# Notes on an antibody against a lysine-rich face of an ANTAR response regulator

The target was an ANTAR domain-containing response regulator from unclassified Mesotoga, a member of a family of bacterial signalling proteins. The binder was an antibody Fv, with a heavy chain (HC) and a light chain (LC), each numbered sequentially along the sequence shown.

Target: MDNSLNILIAEDEYIVLRGLKETLIGLGHNVIGEAMDGETFVKLALEKDPDLLIVDINLPALSGIEAIERIGKVKLVPSIIVTGYSSEETVKRANSAG

Starting design: VH: QVQLQQSRAELARPGASVKMSCKASGYTFTKYNMQWVKQRPGQALEWIGYILPANGKSKNNQKFKDKATLTADKSSSTAYMQLSSLTSDDSAVYYCARLGANNVYWGQGTTLTVSS VL: DIVLTQSPAILSVTPGDSVSLSCRASQSVLIFLHWYQQRSHESPRLLITYASTLASGIPSRFSGNGSGTDFTLNINSVETEDFGMYFCQQFYDVPYTFGGGTKLEIK

The site posed a problem of mixed chemistry. Positive side chains (K43, R70, K73, K75) lay among acidic ones (E39, E47, D49) and greasy ones (L46, L62, V74, L76). A binder had to match charge with opposite charge, cover the greasy spots and satisfy exposed backbone. All structures and outcomes here were computed; nothing was measured in the laboratory.

## LC loops near E39 and R70

Step 1 paired two LC substitutions, F32→Y in CDR-L1 and Y92→Q in CDR-L3. F32 had packed against target E39 and V42. Y92 had packed against L62 and R70 and hydrogen-bonded to R70 through both side chain and backbone. The pair was predicted to be strongly deleterious, so the starting design stayed the best design so far. Neither new residue could be placed reliably. Glutamine offers neither a ring nor a charge to R70, which may have contributed.

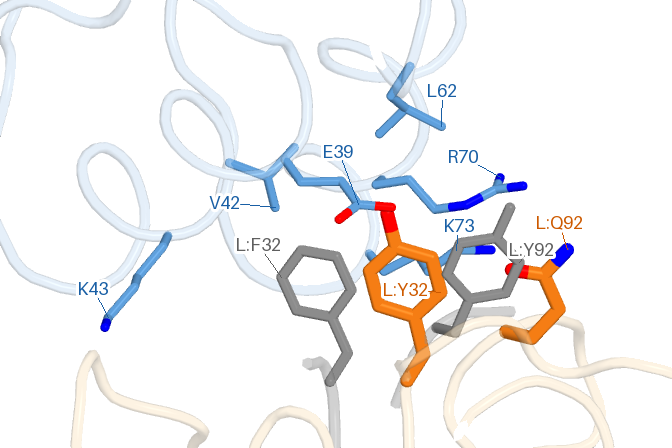
LC F32→Y and Y92→Q near target E39, V42, L62 and R70, with old side chains gray, new ones orange and target residues blue. Each close-up shows one of several predicted models, with close polar atoms joined by dashes; the text goes by what most predictions agree on, which may be fewer bonds.

## HC loops near L46, D49 and L76

Step 2 made one substitution, HC A101→E in CDR-H3. A101 had shared a backbone-to-backbone hydrogen bond with target L46. The predicted effect was plainly negative, and the change was dropped. The model gave no dependable position for E101; the larger side chain may have crowded a spot that suited alanine.

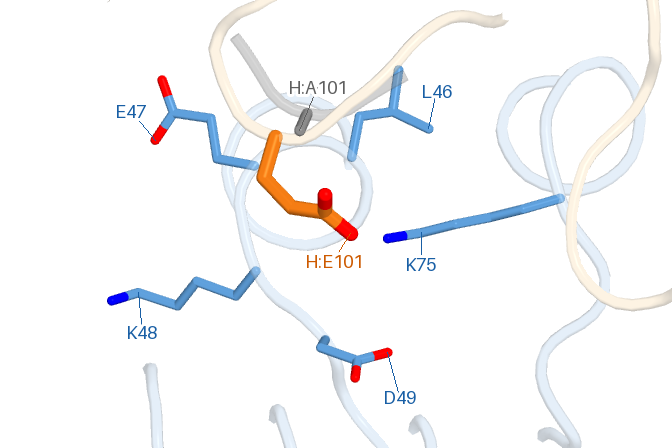
HC A101→E near target L46, E47 and D49.

Step 3 combined HC K31→D in CDR-H1 with HC A101→V. K31 had formed a salt bridge with target D49 and a backbone-to-backbone hydrogen bond with L76; A101 still had its backbone link to L46. The pair was expected to reduce affinity greatly and was not kept. No trustworthy contacts emerged for either residue. D31 would bring negative charge towards D49, a likely source of repulsion, though the share due to V101 is unknown.

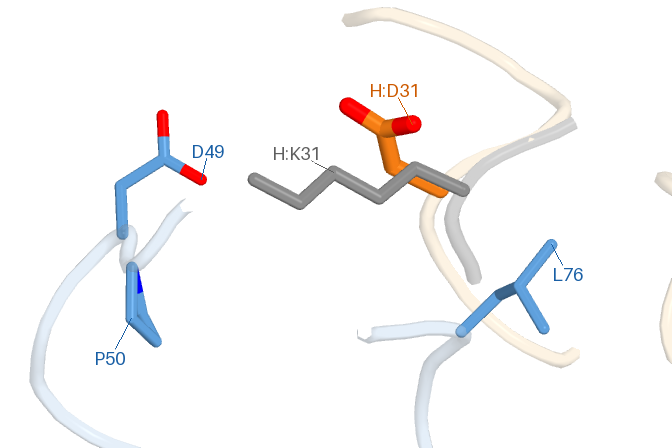
HC K31→D near target D49, P50 and L76, with the variant laid onto the earlier design's pose.

Step 4 joined HC K31→R to LC Y96→L in CDR-L3. K31 held the same contacts with D49 and L76, while Y96 made only light contact with R70, K73 and V74. The combination was predicted to be strongly deleterious, leaving the best design so far unchanged. Neither residue settled into a clear pose. Arginine keeps lysine's positive charge, so charge alone does not explain the result.

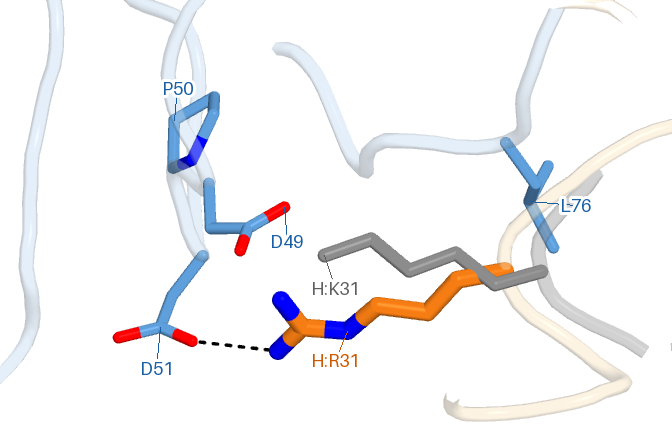
HC K31→R near target D49, P50 and L76.

## LC loops around L62, K43 and K73

Step 5 tested LC L30→R in CDR-L1. L30 had packed against target E39 and L62. A large negative effect was predicted, and leucine was retained. R30 had no reliable placement; a fully charged side chain was probably a poor partner for greasy L62, even with E39 close by.

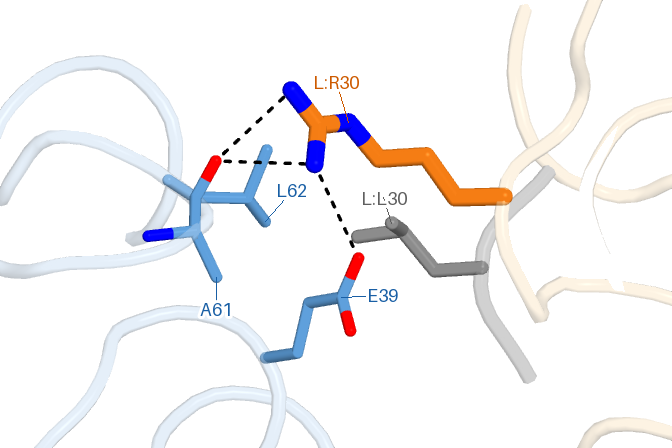
LC L30→R near target E39, A61 and L62.

Step 6 brought HC K31→R together with LC Y50→R in CDR-L2. K31 bridged to D49 and bonded to L76 through backbone; Y50 packed against K43 and E47. The predicted effect was strongly negative, and both substitutions were discarded. The new contacts could not be resolved. R50 may have been repelled by K43, but the pairing leaves each substitution's share open.

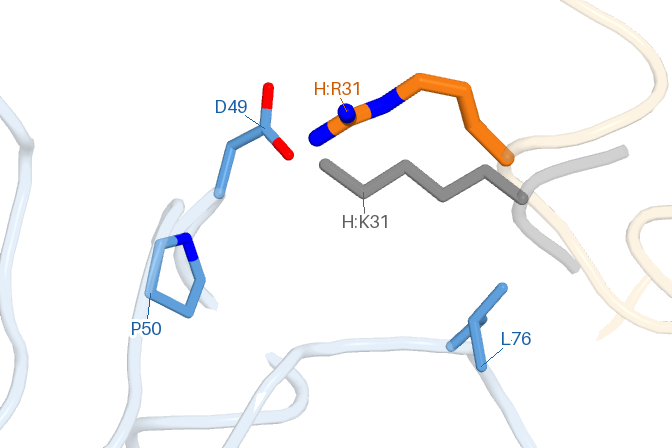
HC K31→R near target D49, P50 and L76, with the variant laid onto the earlier design's pose.

Step 7 changed LC V94→Q in CDR-L3, where valine had packed against target K73. This was expected to reduce affinity by a wide margin, so V94 remained. Q94 was left without a well-defined pose. Its polar side chain may have been a weaker match for the carbon-rich part of K73.

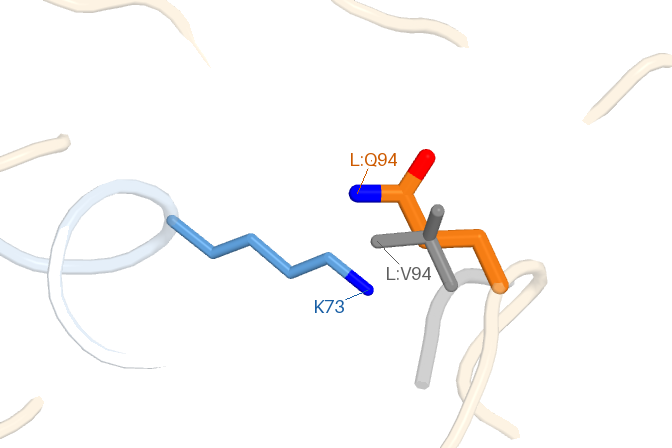
LC V94→Q near target K73.

Step 8 paired LC F32→S with LC Y96→E. F32 packed against E39 and V42, and Y96 lightly touched R70, K73 and V74. The pair was predicted to be strongly deleterious and went no further. No firm contacts were modelled for either newcomer, not even between E96 and the nearby positive charges. Serine is probably too small to replace phenylalanine's packing.

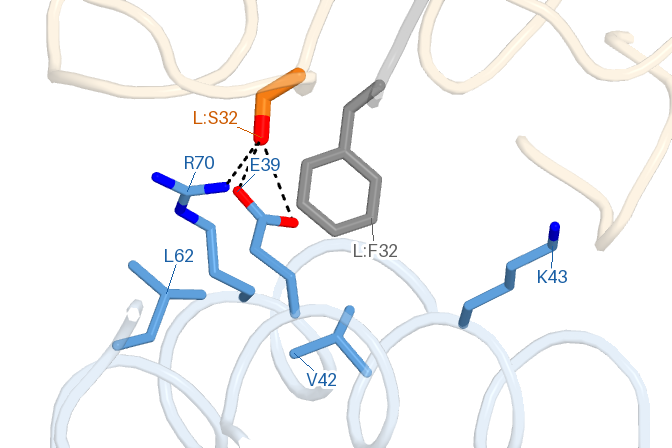
LC F32→S near target E39, V42 and L62.

## CDR-H3 and CDR-H2 near V74 and G72

Step 9 substituted HC G100→R in CDR-H3. G100 had only brushed target L46 and V74. The predicted effect was negative and large, and glycine stayed. R100 could not be positioned with confidence. A long side chain where there had been none may simply have lacked room.

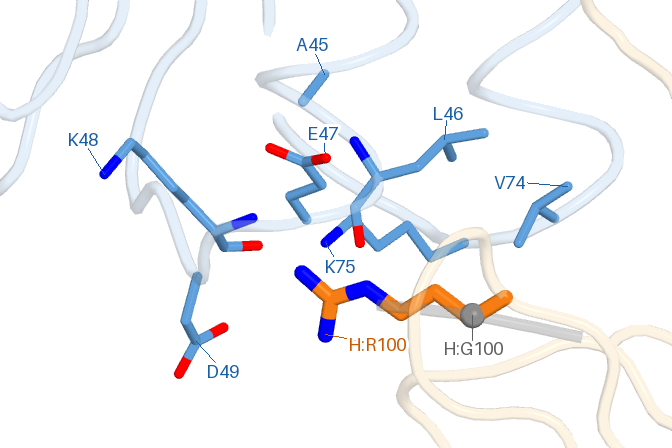
HC G100→R near target L46, E47 and V74, with the variant laid onto the earlier design's pose.

Step 10 introduced HC L52→Q in CDR-H2. L52 had no steady contact with the target. The substitution was predicted to be beneficial, and Q52 was carried forward in a new best design so far. Q52 lightly touched G72 and L76, while the salt bridge from LC D93 to K73 disappeared. Polar glutamine may suit this edge better than leucine, but such slight contacts explain the gain only in part.

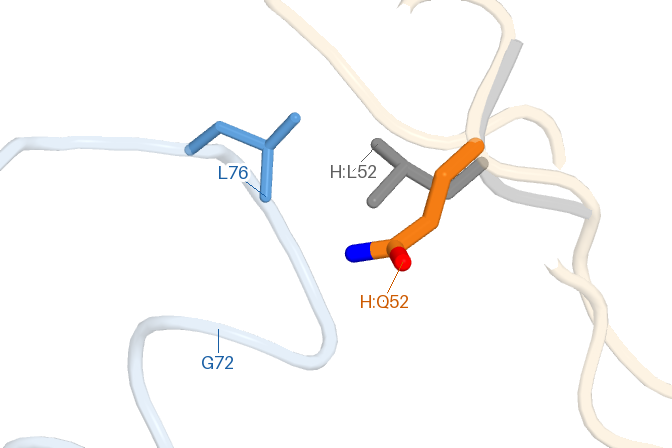
HC L52→Q near target G72 and L76.

## LC CDR-L2 and CDR-L3 near K43 and R70

Step 11 combined LC Y50→M with LC Y92→D. Y50 now hydrogen-bonded to the backbone of K43 and packed against K43 and E47. Y92 packed against L62 and R70 and hydrogen-bonded to R70. Together the substitutions were expected to enhance affinity, and both were carried forward. M50 kept packing against K43, and D92 formed a salt bridge with R70. Elsewhere, HC N102 gained a hydrogen bond to the backbone of E47, F32 reached L62 and D93 regained its bridge to K73, while L30 lost E39. Opposite charges at D92 and R70 offer a plausible reason, though the two substitutions were not separated.

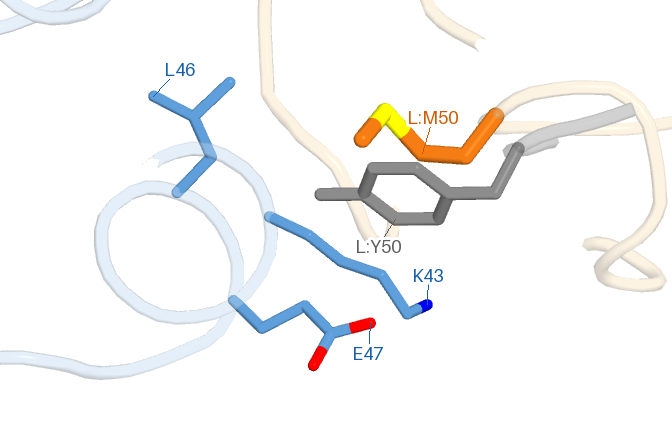
LC Y50→M near target K43, L46 and E47.

## CDR-H2 at K73 and CDR-L1 at E39

Step 12 joined HC Y50→L to LC L30→H. HC Y50 had packed against K73, and L30 against L62. The predicted effect was positive, and both changes entered the best design so far. L50 still packed against K73, while H30 packed against both E39 and L62. HC K31 gained a side-chain hydrogen bond to the backbone of L76, HC N33 packed against K73, and D92 added a backbone hydrogen bond to R70. In exchange, HC Q35 lost its bond to K73's backbone, HC A101 its packing on E47, and D93 its salt bridge. Histidine, polar yet flat, may suit a spot shared by E39 and L62; the credit remains joint.

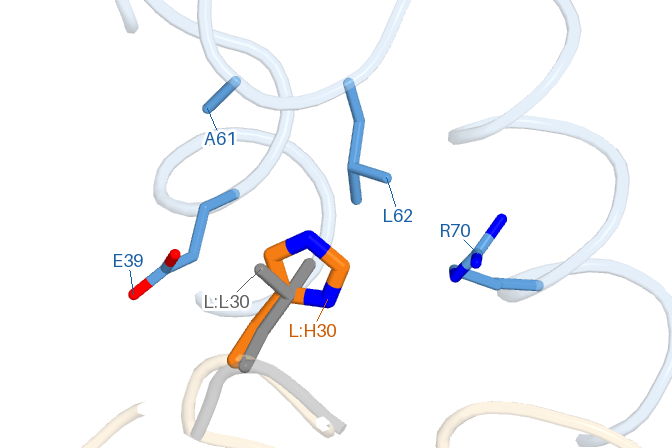
LC L30→H near target E39, L62 and R70.

## CDR-H1 at G72, K73 and V74

Step 13 replaced HC N33→F. N33's side chain had hydrogen-bonded to the backbone of G72 and K73; the residue also packed against K73 and V74 and shared a backbone-to-backbone bond with V74. The substitution was predicted to be strongly deleterious, so asparagine stayed. F33 had no reliable pose. Its side chain cannot hydrogen-bond as asparagine's does, a likely part of the loss.

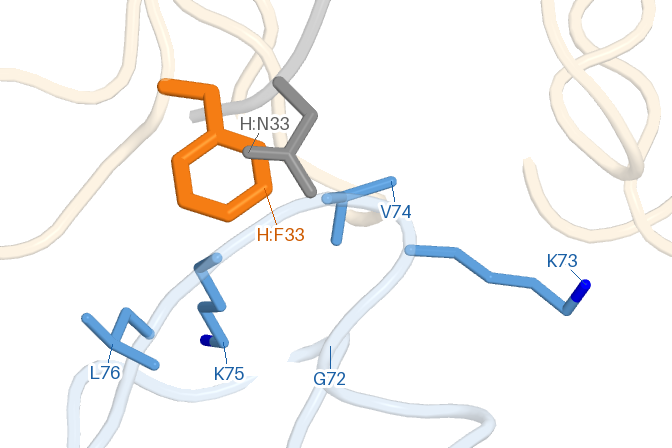
HC N33→F near target G72, K73 and V74.

## CDR-L2 at K43 and CDR-H3 at L46

Step 14 paired LC M50→Y, restoring the original residue, with LC Y96→F. M50 had packed against K43 and L46; Y96 had only grazed K73. The pair was expected to reduce affinity plainly, and neither change was kept. Y50 regained its hydrogen bond to K43's backbone and packed against K43 and E47, and F96 packed against K73. These added contacts do not explain the decline, though losing M50's contact with greasy L46 may have mattered.

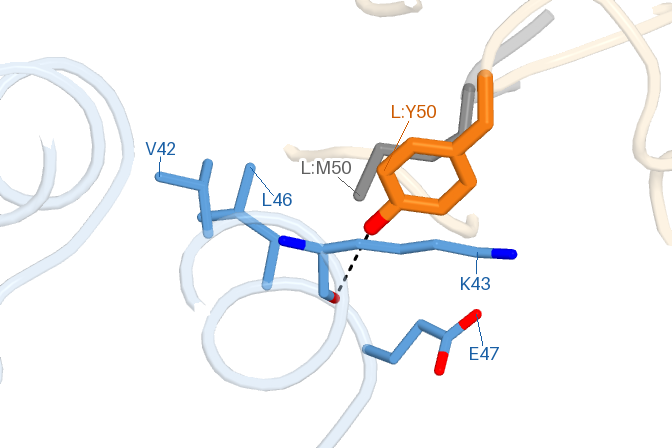
LC M50→Y near target K43, L46 and E47.

Step 15 combined HC L50→Y, also a return to the original residue, with HC A101→K. L50 had packed against K73, and A101 against L46. The predicted effect was plainly negative, and the best design so far stood. Y50 still packed against K73. K101 formed a salt bridge with D49, packed against D49 and E47, and bonded to L46 through backbone. HC Q35 regained K73's backbone, but K31 and N102 lost their side-chain bonds to the backbones of L76 and E47. Those losses may have outweighed the new bridge.

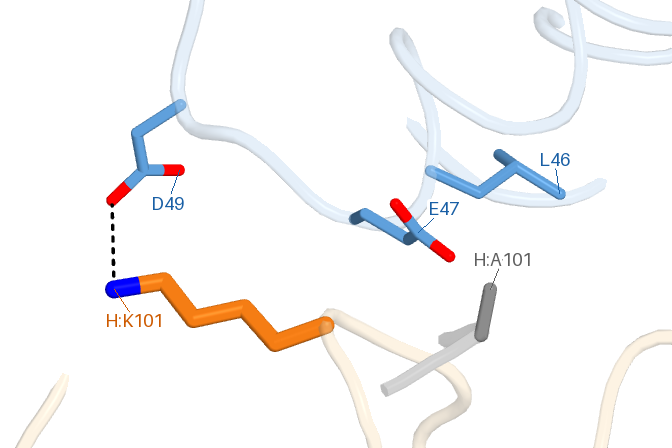
HC A101→K near target L46, E47 and D49, with the old binder laid onto the new pose.

## The final design

The overall best was the design from step 12, carrying HC Y50→L and L52→Q with LC L30→H, Y50→M and Y92→D. It was predicted to be far better than the start. In its final model, Q52 hydrogen-bonded to the backbone of G72.

Final design: VH: QVQLQQSRAELARPGASVKMSCKASGYTFTKYNMQWVKQRPGQALEWIGLIQPANGKSKNNQKFKDKATLTADKSSSTAYMQLSSLTSDDSAVYYCARLGANNVYWGQGTTLTVSS VL: DIVLTQSPAILSVTPGDSVSLSCRASQSVHIFLHWYQQRSHESPRLLITMASTLASGIPSRFSGNGSGTDFTLNINSVETEDFGMYFCQQFDDVPYTFGGGTKLEIK

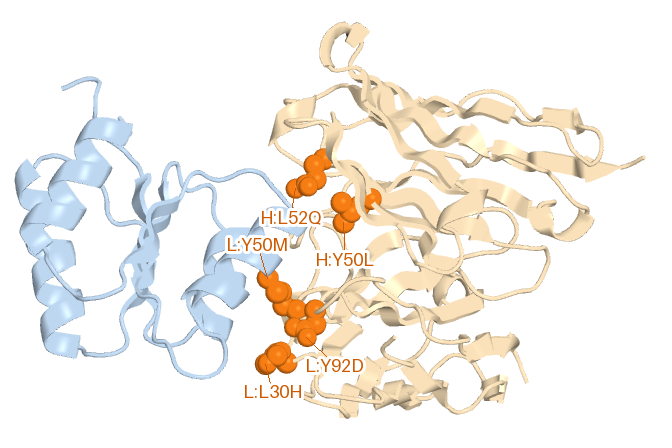
The whole final complex, with the target pale blue, the binder pale orange and side chains that differ from the start shown as orange spheres.

## What this target wants from a binder

On the heavy chain, the predictions favor K31 beside D49 and L76: aspartate fared badly, as did arginine, though always alongside another change. They favor a small polar N33 for the backbone of G72 and K73, and glutamine at 52 near G72. Small residues suit CDR-H3: arginine failed at G100 and glutamate at A101, while valine and lysine at 101 failed only in pairs. L50 was favored in combination, against K73.

On the light chain, the predictions favor acidic D92 against R70, greasy M50 against K43 and L46, and H30 between E39 and L62, each with credit shared. V94 should stay greasy against K73, and F32 aromatic and probably unmodified near E39, V42 and L62. The predictions warn most clearly against arginine at LC position 30, and more tentatively against it at LC position 50, near K43. Y96 is best left alone, since every change there came within a losing pair. The broader lesson is that an added contact, even a salt bridge, helps only if the neighboring contacts survive it.